Interviewer: The target is a bacterial DUF2203 family protein: MPRDALRWTIETAHAMLPEIRTRTAAAVSAAVRTLSERAGAEDSEHAAIDARLRAEIGRWTREMEALGVEVKGLWLVDFDNGSGYFCWKWPEEHLGWYHGYEDGFSGRVPIQ

The starting antibody Fv, numbered sequentially along each chain, is: VH: EVQLVESGGGLVQPKGSLKLSCAASGFTLSDSTMNWVRQAPGKGLEWVARISSKSDSYVTYYADSVKDRFTISRDDSQSMLYLQMNNLKTEDTAMYYCVRSEDDYWGQGTSVTVSS VL: DIQMTQSPASLSASVGETVTITCRASGNLHLELAWFQQKQGKSPQLLVYNVVLLADGVPSRFSGSGSGTQYSLKINSLQPEDFGSYYCQHHDETSRTFGGGTKLEIK

Structure prediction before any mutation:
């Protein structure tokens, strides 16, 4: 089976996190602005604004995948290290969590 | 066409066991994250359990109210999702729904009554 | 652990009226909020996801709004088929937390 996913070390994941956080913060801010615009818009404008929100979330997803992380939910990425995942979700400031392939987000433990 | 059909509900005594099934068709079950959600008579919705897709390694999650008593499982080759319910309590009386996470597609439900 | 408080618990309205249902979260949901409709005797159906995005086939008289901790579902010009129960839901990767529901009844 081909394995073309980037394999992360704790060091390379820490080095990438500022970029992931910056792009995610920008995407969250854009989404919040789009929602604010929608609140003041006429019903006839909702479809176009909603299409823009959908595109903003999709762009964020593709950007994360292009950086080599797996998107596991809205604002949630995993760094595959070959035996499990380093796990990050907005607005966490640090890459502080790990879970095995079998454990998922709720089973994550502190990286130590 | 996507279909989710629950079965296996019925009347059971407290402390008894019951296994619910959900037959999936119209999509590849192994690609999907699946849930059980229940609704007690006249009450709101309560999420019960989740099992992730094959690519996410079939990780299971449970609501605190059912943890250690219920087990979610799947047989992707037969396109089946299951909920094994042990040590049943009257509070478990509800309609149980099989739910696909990706687009929140719900089955029609199967009724479980836990009564003496 | 996010808790969801939905209000009102019940609401009576006439066909043609506009109603608003609110949902308050104990923390920022970061756009992870959905609305479901459950008609009498039927399974719930997704109406809105990511706060404002209508699910396929949902008429435009349904409109979600909000951000942070406060969210609303507005139903313009109620139709006979809109009566039933409505639930907000926070979804994250481990659980799905529903609000307590709002029963919308014909006046």

Designer: The structures here are models, so every effect on binding is a prediction, not a measurement.

Interviewer: The first round changes VL valine 51 to isoleucine and VL leucine 54 to phenylalanine, both in CDR-L2. What happens?

Designer: The starting design has no reliable placement on the target, so its contacts are unknown. The pair is predicted to diminish binding. The variant doesn't settle either, leaving the reason unclear, and the start remains the running best.

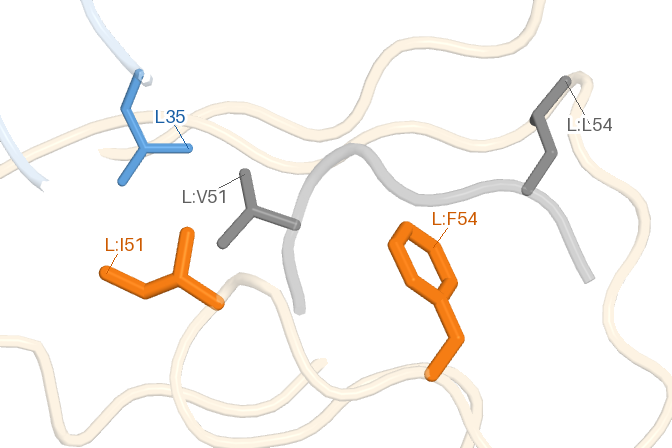
VL valine 51 to isoleucine and leucine 54 to phenylalanine near target Leu35, with old side chains gray, new ones orange and target residues blue. Throughout, dashed lines are the polar contacts of just the one model drawn; only those that persist from model to model count as bonds in the text.

Interviewer: What about VL histidine 30 to isoleucine, in CDR-L1, also with no known contacts?

Designer: That is predicted to boost binding and becomes the running best. A credible pose emerges, with Ile30 against target Val28, Trp75 and Trp90. A branched hydrocarbon probably suits this greasy patch better than a polar ring.

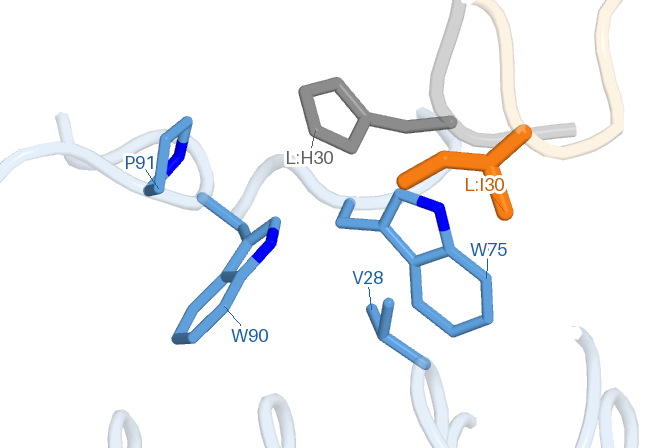
VL histidine 30 to isoleucine, with target Val28, Trp75, Trp90 and Pro91.

Interviewer: VL Val52 rests against target Leu35 and Arg38. How does valine 52 to leucine fare?

Designer: It is predicted to boost binding, so it carries forward. Leucine keeps both neighbors and adds target Leu53, suggesting that its extra reach helps. Elsewhere, VL Ser67 meets target Leu35, and a hydrogen bond forms between VL Asn76 and target Asp43, while one between the VL Gly64 backbone and target Arg38 disappears.

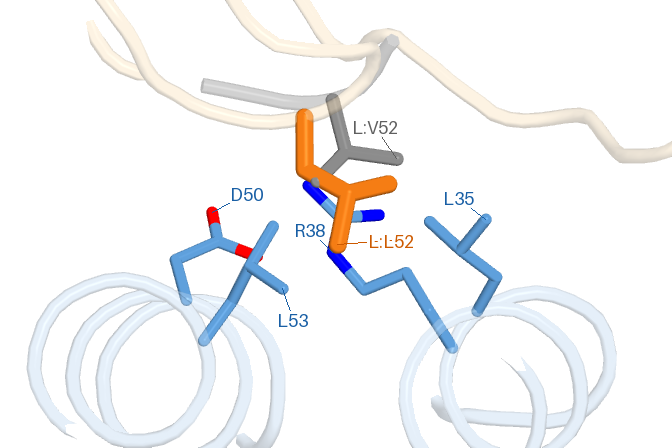
VL valine 52 to leucine, with target Leu35, Arg38, Asp50 and Leu53.

Interviewer: Next come VL asparagine 50 to tyrosine and VL threonine 94 to histidine. The old residues touch target Ile57 and Phe105, respectively.

Designer: Together they are predicted to diminish binding sharply. Tyr50 adds target Leu74, but His94 leaves Phe105 and only grazes target Ser106, and the VL Asn76 hydrogen bond goes. Losing Phe105 may matter, though the two changes can't be separated.

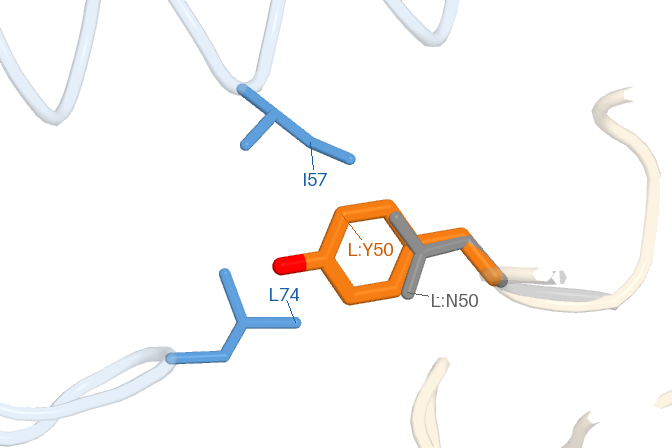
VL asparagine 50 to tyrosine, with target Ile57 and Leu74.

Interviewer: In CDR-L3, VL Glu93 lies against target Leu76, Lys89 and Phe105, forming a salt bridge with the lysine. And glutamate 93 to leucine?

Designer: The change is predicted to diminish binding greatly. Leucine keeps the two hydrophobic neighbors but loses Lys89, so the charge pairing seems to be what it can't replace.

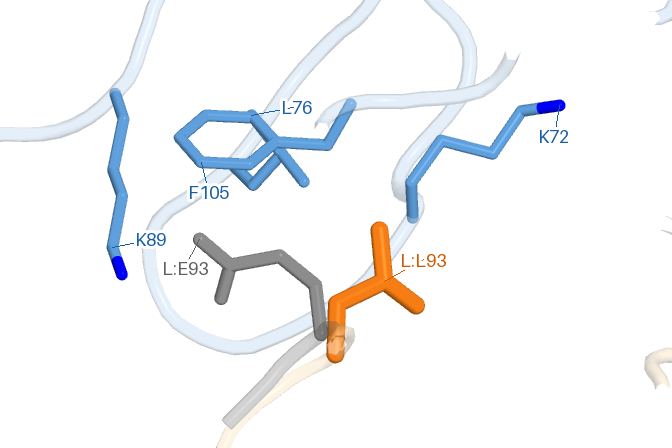
VL glutamate 93 to leucine, with target Lys72, Leu76, Lys89 and Phe105.

Interviewer: VL Glu32 just brushes target Leu74. What does glutamate 32 to arginine do?

Designer: It is predicted to diminish binding severely. Arginine packs against Leu74 and hydrogen-bonds to its backbone, and VL Ile30 and Thr94 gain contacts. However, it brings positive charge near target Lys89, and VL Leu31 loses target Ile57, Leu74 and Trp75. Repulsion and lost packing probably outweigh the gains.

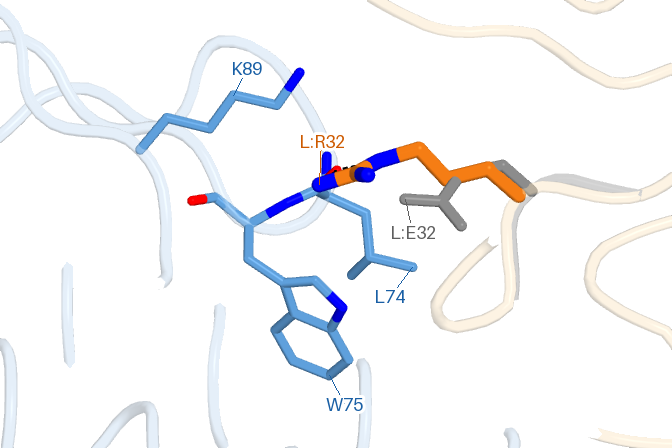
VL glutamate 32 to arginine, with target Leu74, Trp75 and Lys89.

Interviewer: Back at the salt bridge with target Lys89, what about VL glutamate 93 to asparagine?

Designer: This is predicted to diminish binding, though less than leucine does. Asparagine keeps target Leu76 and hydrogen-bonds to Lys89, but loses Phe105. A neutral polar group apparently substitutes only partly for the acid.

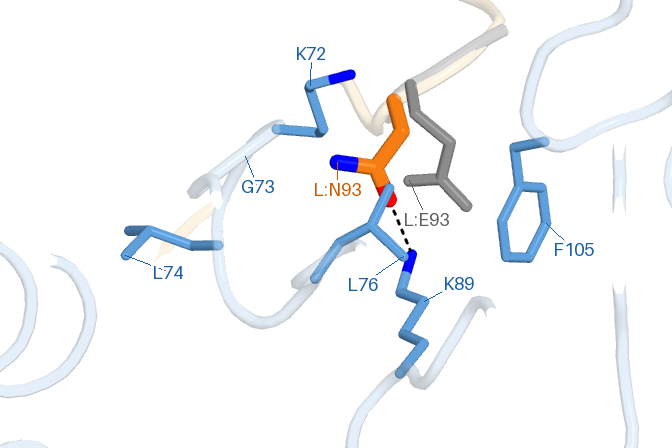
VL glutamate 93 to asparagine, with target Lys72, Leu74, Leu76, Lys89 and Phe105.

Interviewer: VL Leu53 sits against target Asp50, Leu53 and Arg54. Suppose we change leucine 53 to arginine?

Designer: That is predicted to diminish binding substantially, and the model no longer places the antibody reliably. Despite the nearby aspartate, this helical surface may need leucine's compact, nonpolar shape.

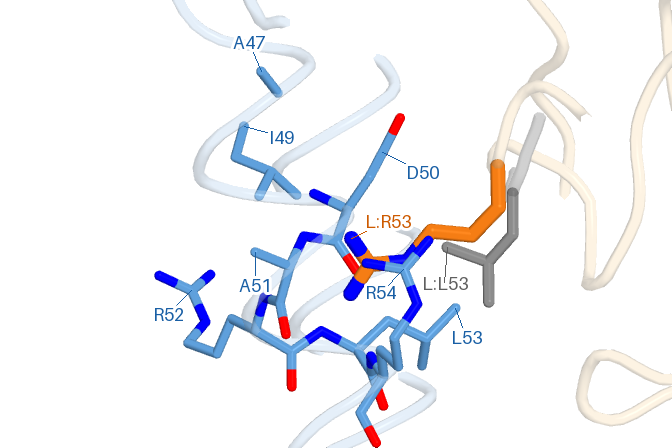
VL leucine 53 to arginine, overlaid on the earlier pose, with target Asp50, Leu53 and Arg54.

Interviewer: VL Asp92 makes only glancing contact with target Lys89. How about aspartate 92 to glutamine?

Designer: It is predicted to diminish binding steeply, again leaving no dependable pose. So light a contact hardly explains that, although negative charge near the lysine may help at a distance.

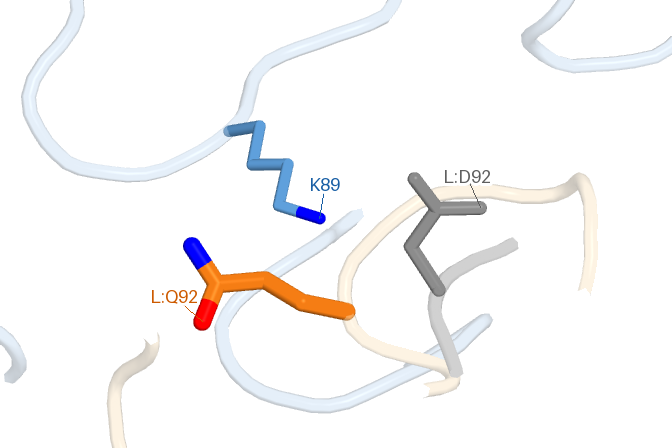
VL aspartate 92 to glutamine, with target Lys89.

Interviewer: In CDR-H2, VH Asp56 forms a salt bridge with target Lys72. What follows from aspartate 56 to asparagine?

Designer: The swap is predicted to diminish binding by a wide margin. Asparagine still touches Lys72, but without the salt bridge. Since the shapes are so similar, charge is the likely cause.

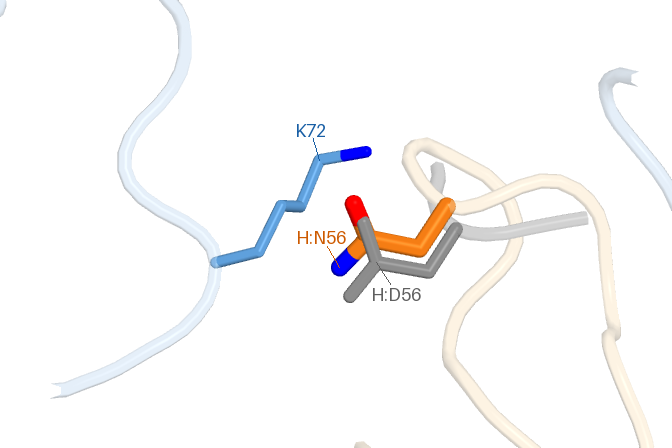
VH aspartate 56 to asparagine, with target Lys72.

Interviewer: Now take VH serine 101 to aspartate, in CDR-H3, with VL leucine 54 to arginine. Neither old residue has a lasting target contact.

Designer: The combination is predicted to boost binding and becomes the running best. VH Asp101 still has no stable contact, and VL Arg54 skims target Asp50. VL Gly64 regains its hydrogen bond, VL Asn76 loses its own, and VH Asp56 approaches the like-charged target Glu70. These shifts don't clearly explain the gain or credit either change.

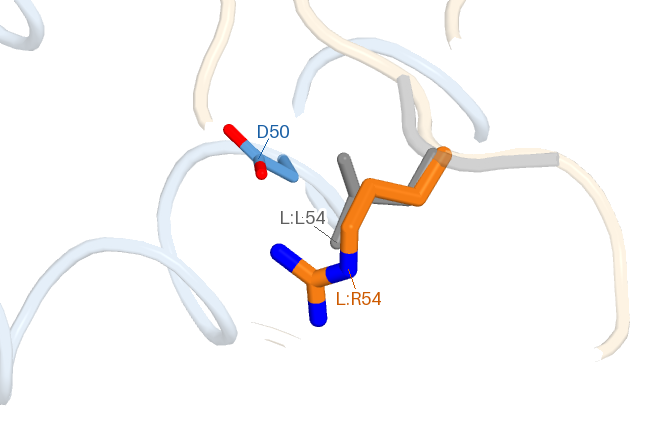
VL leucine 54 to arginine, with target Asp50.

Interviewer: What about VL leucine 53 to asparagine with VL glutamate 93 to phenylalanine? The leucine covers target Asp50, Leu53 and Arg54, and the glutamate meets Leu76, Lys89 and Phe105.

Designer: They are predicted to diminish binding heavily, and the pose becomes uncertain. Nonpolar packing and a salt bridge are removed together, so either could be responsible.

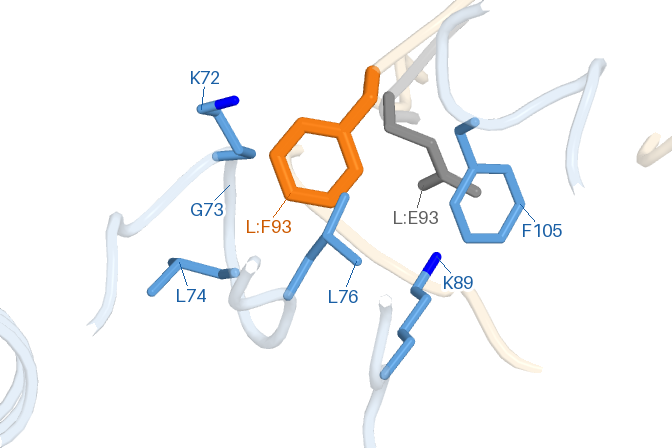
VL glutamate 93 to phenylalanine, overlaid on the earlier pose, with target Lys72, Leu76, Lys89 and Phe105.

Interviewer: And VL leucine 53 to lysine, on that same helix, with VL arginine 54 to histidine, where the arginine skims target Asp50?

Designer: This pair is predicted to diminish binding drastically, with no trustworthy pose. That fits a preference for leucine at VL 53, though the histidine may contribute.

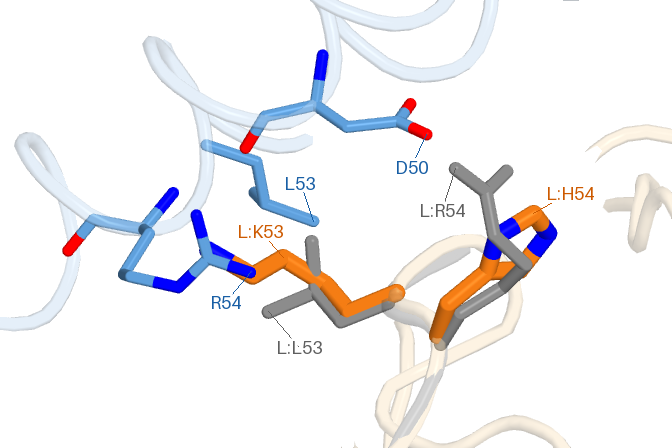
VL leucine 53 to lysine and arginine 54 to histidine, overlaid on the earlier pose, with target Asp50, Leu53 and Arg54.

Interviewer: VH Ser55 lightly touches target Arg3, as framework VL Tyr49 does target Arg54. What about VH serine 55 to lysine with VL tyrosine 49 to glutamate?

Designer: They are predicted to boost binding, and both join the running best. Neither new residue holds a target contact, so direct interactions don't explain the gain.

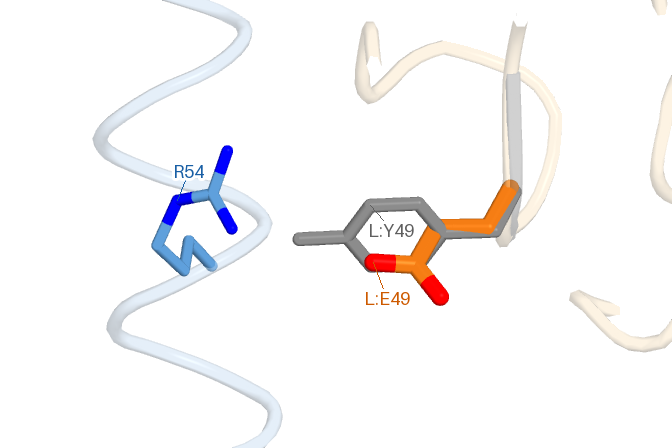
VL tyrosine 49 to glutamate, with target Arg54.

Interviewer: VH Val59 lies against target Glu102 and Gly104, while VL Arg54 is now near the like-charged target Arg38. What comes of VH valine 59 to alanine with VL arginine 54 to proline?

Designer: The two are predicted to diminish binding strongly, although VL Thr94 picks up target Ser106. Ala59 only brushes target Glu102, Asp103 and Gly104, and Pro54 grazes target Asp50 and Arg54. Thinner packing or a proline-constrained loop could be responsible.

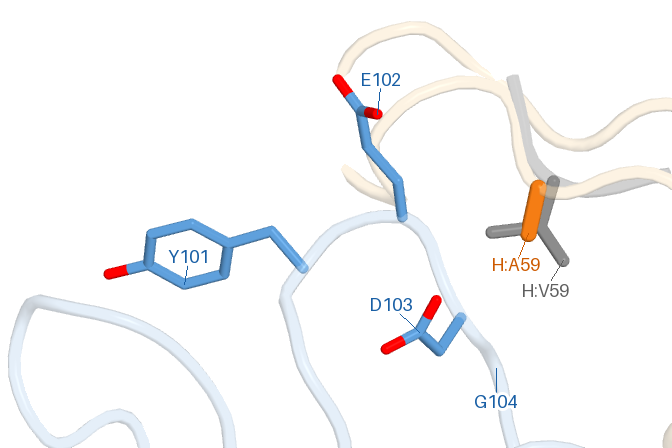
VH valine 59 to alanine, with target Tyr101, Glu102, Asp103 and Gly104.

Interviewer: Which design is best overall?

Designer: The one carrying VL Ile30, Glu49, Leu52 and Arg54 with VH Lys55 and Asp101. These changes are predicted to boost binding greatly over the start, with a confidently modeled interface: VH: EVQLVESGGGLVQPKGSLKLSCAASGFTLSDSTMNWVRQAPGKGLEWVARISSKKDSYVTYYADSVKDRFTISRDDSQSMLYLQMNNLKTEDTAMYYCVRDEDDYWGQGTSVTVSS VL: DIQMTQSPASLSASVGETVTITCRASGNLILELAWFQQKQGKSPQLLVENVLLRADGVPSRFSGSGSGTQYSLKINSLQPEDFGSYYCQHHDETSRTFGGGTKLEIK

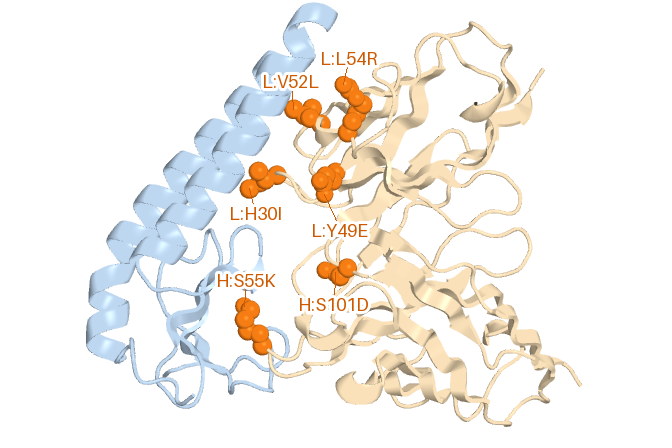
The final complex, target pale blue and binder pale orange, with side chains that differ from the start as orange spheres.

Interviewer: So what does this target want from a binder?

Designer: The predictions favor aliphatic side chains on its helices and neighboring loop. VL Ile30 covers target Val28 and Trp75, VL Leu31 spans target Leu35, Ile57, Leu74 and Trp75, and VL Leu52 and Leu53 flank target Leu53. VH Val59, VH Tyr61 and VL Thr94 hold the target loop from Glu102 to Ser106.

They also favor acids at VH 56, by target Lys72, and at VL 92 and 93, by target Lys89, although the final model doesn't show the earlier salt bridges. They argue against neutralizing those acids, putting arginine at VL 32, or making VL 53 charged or polar.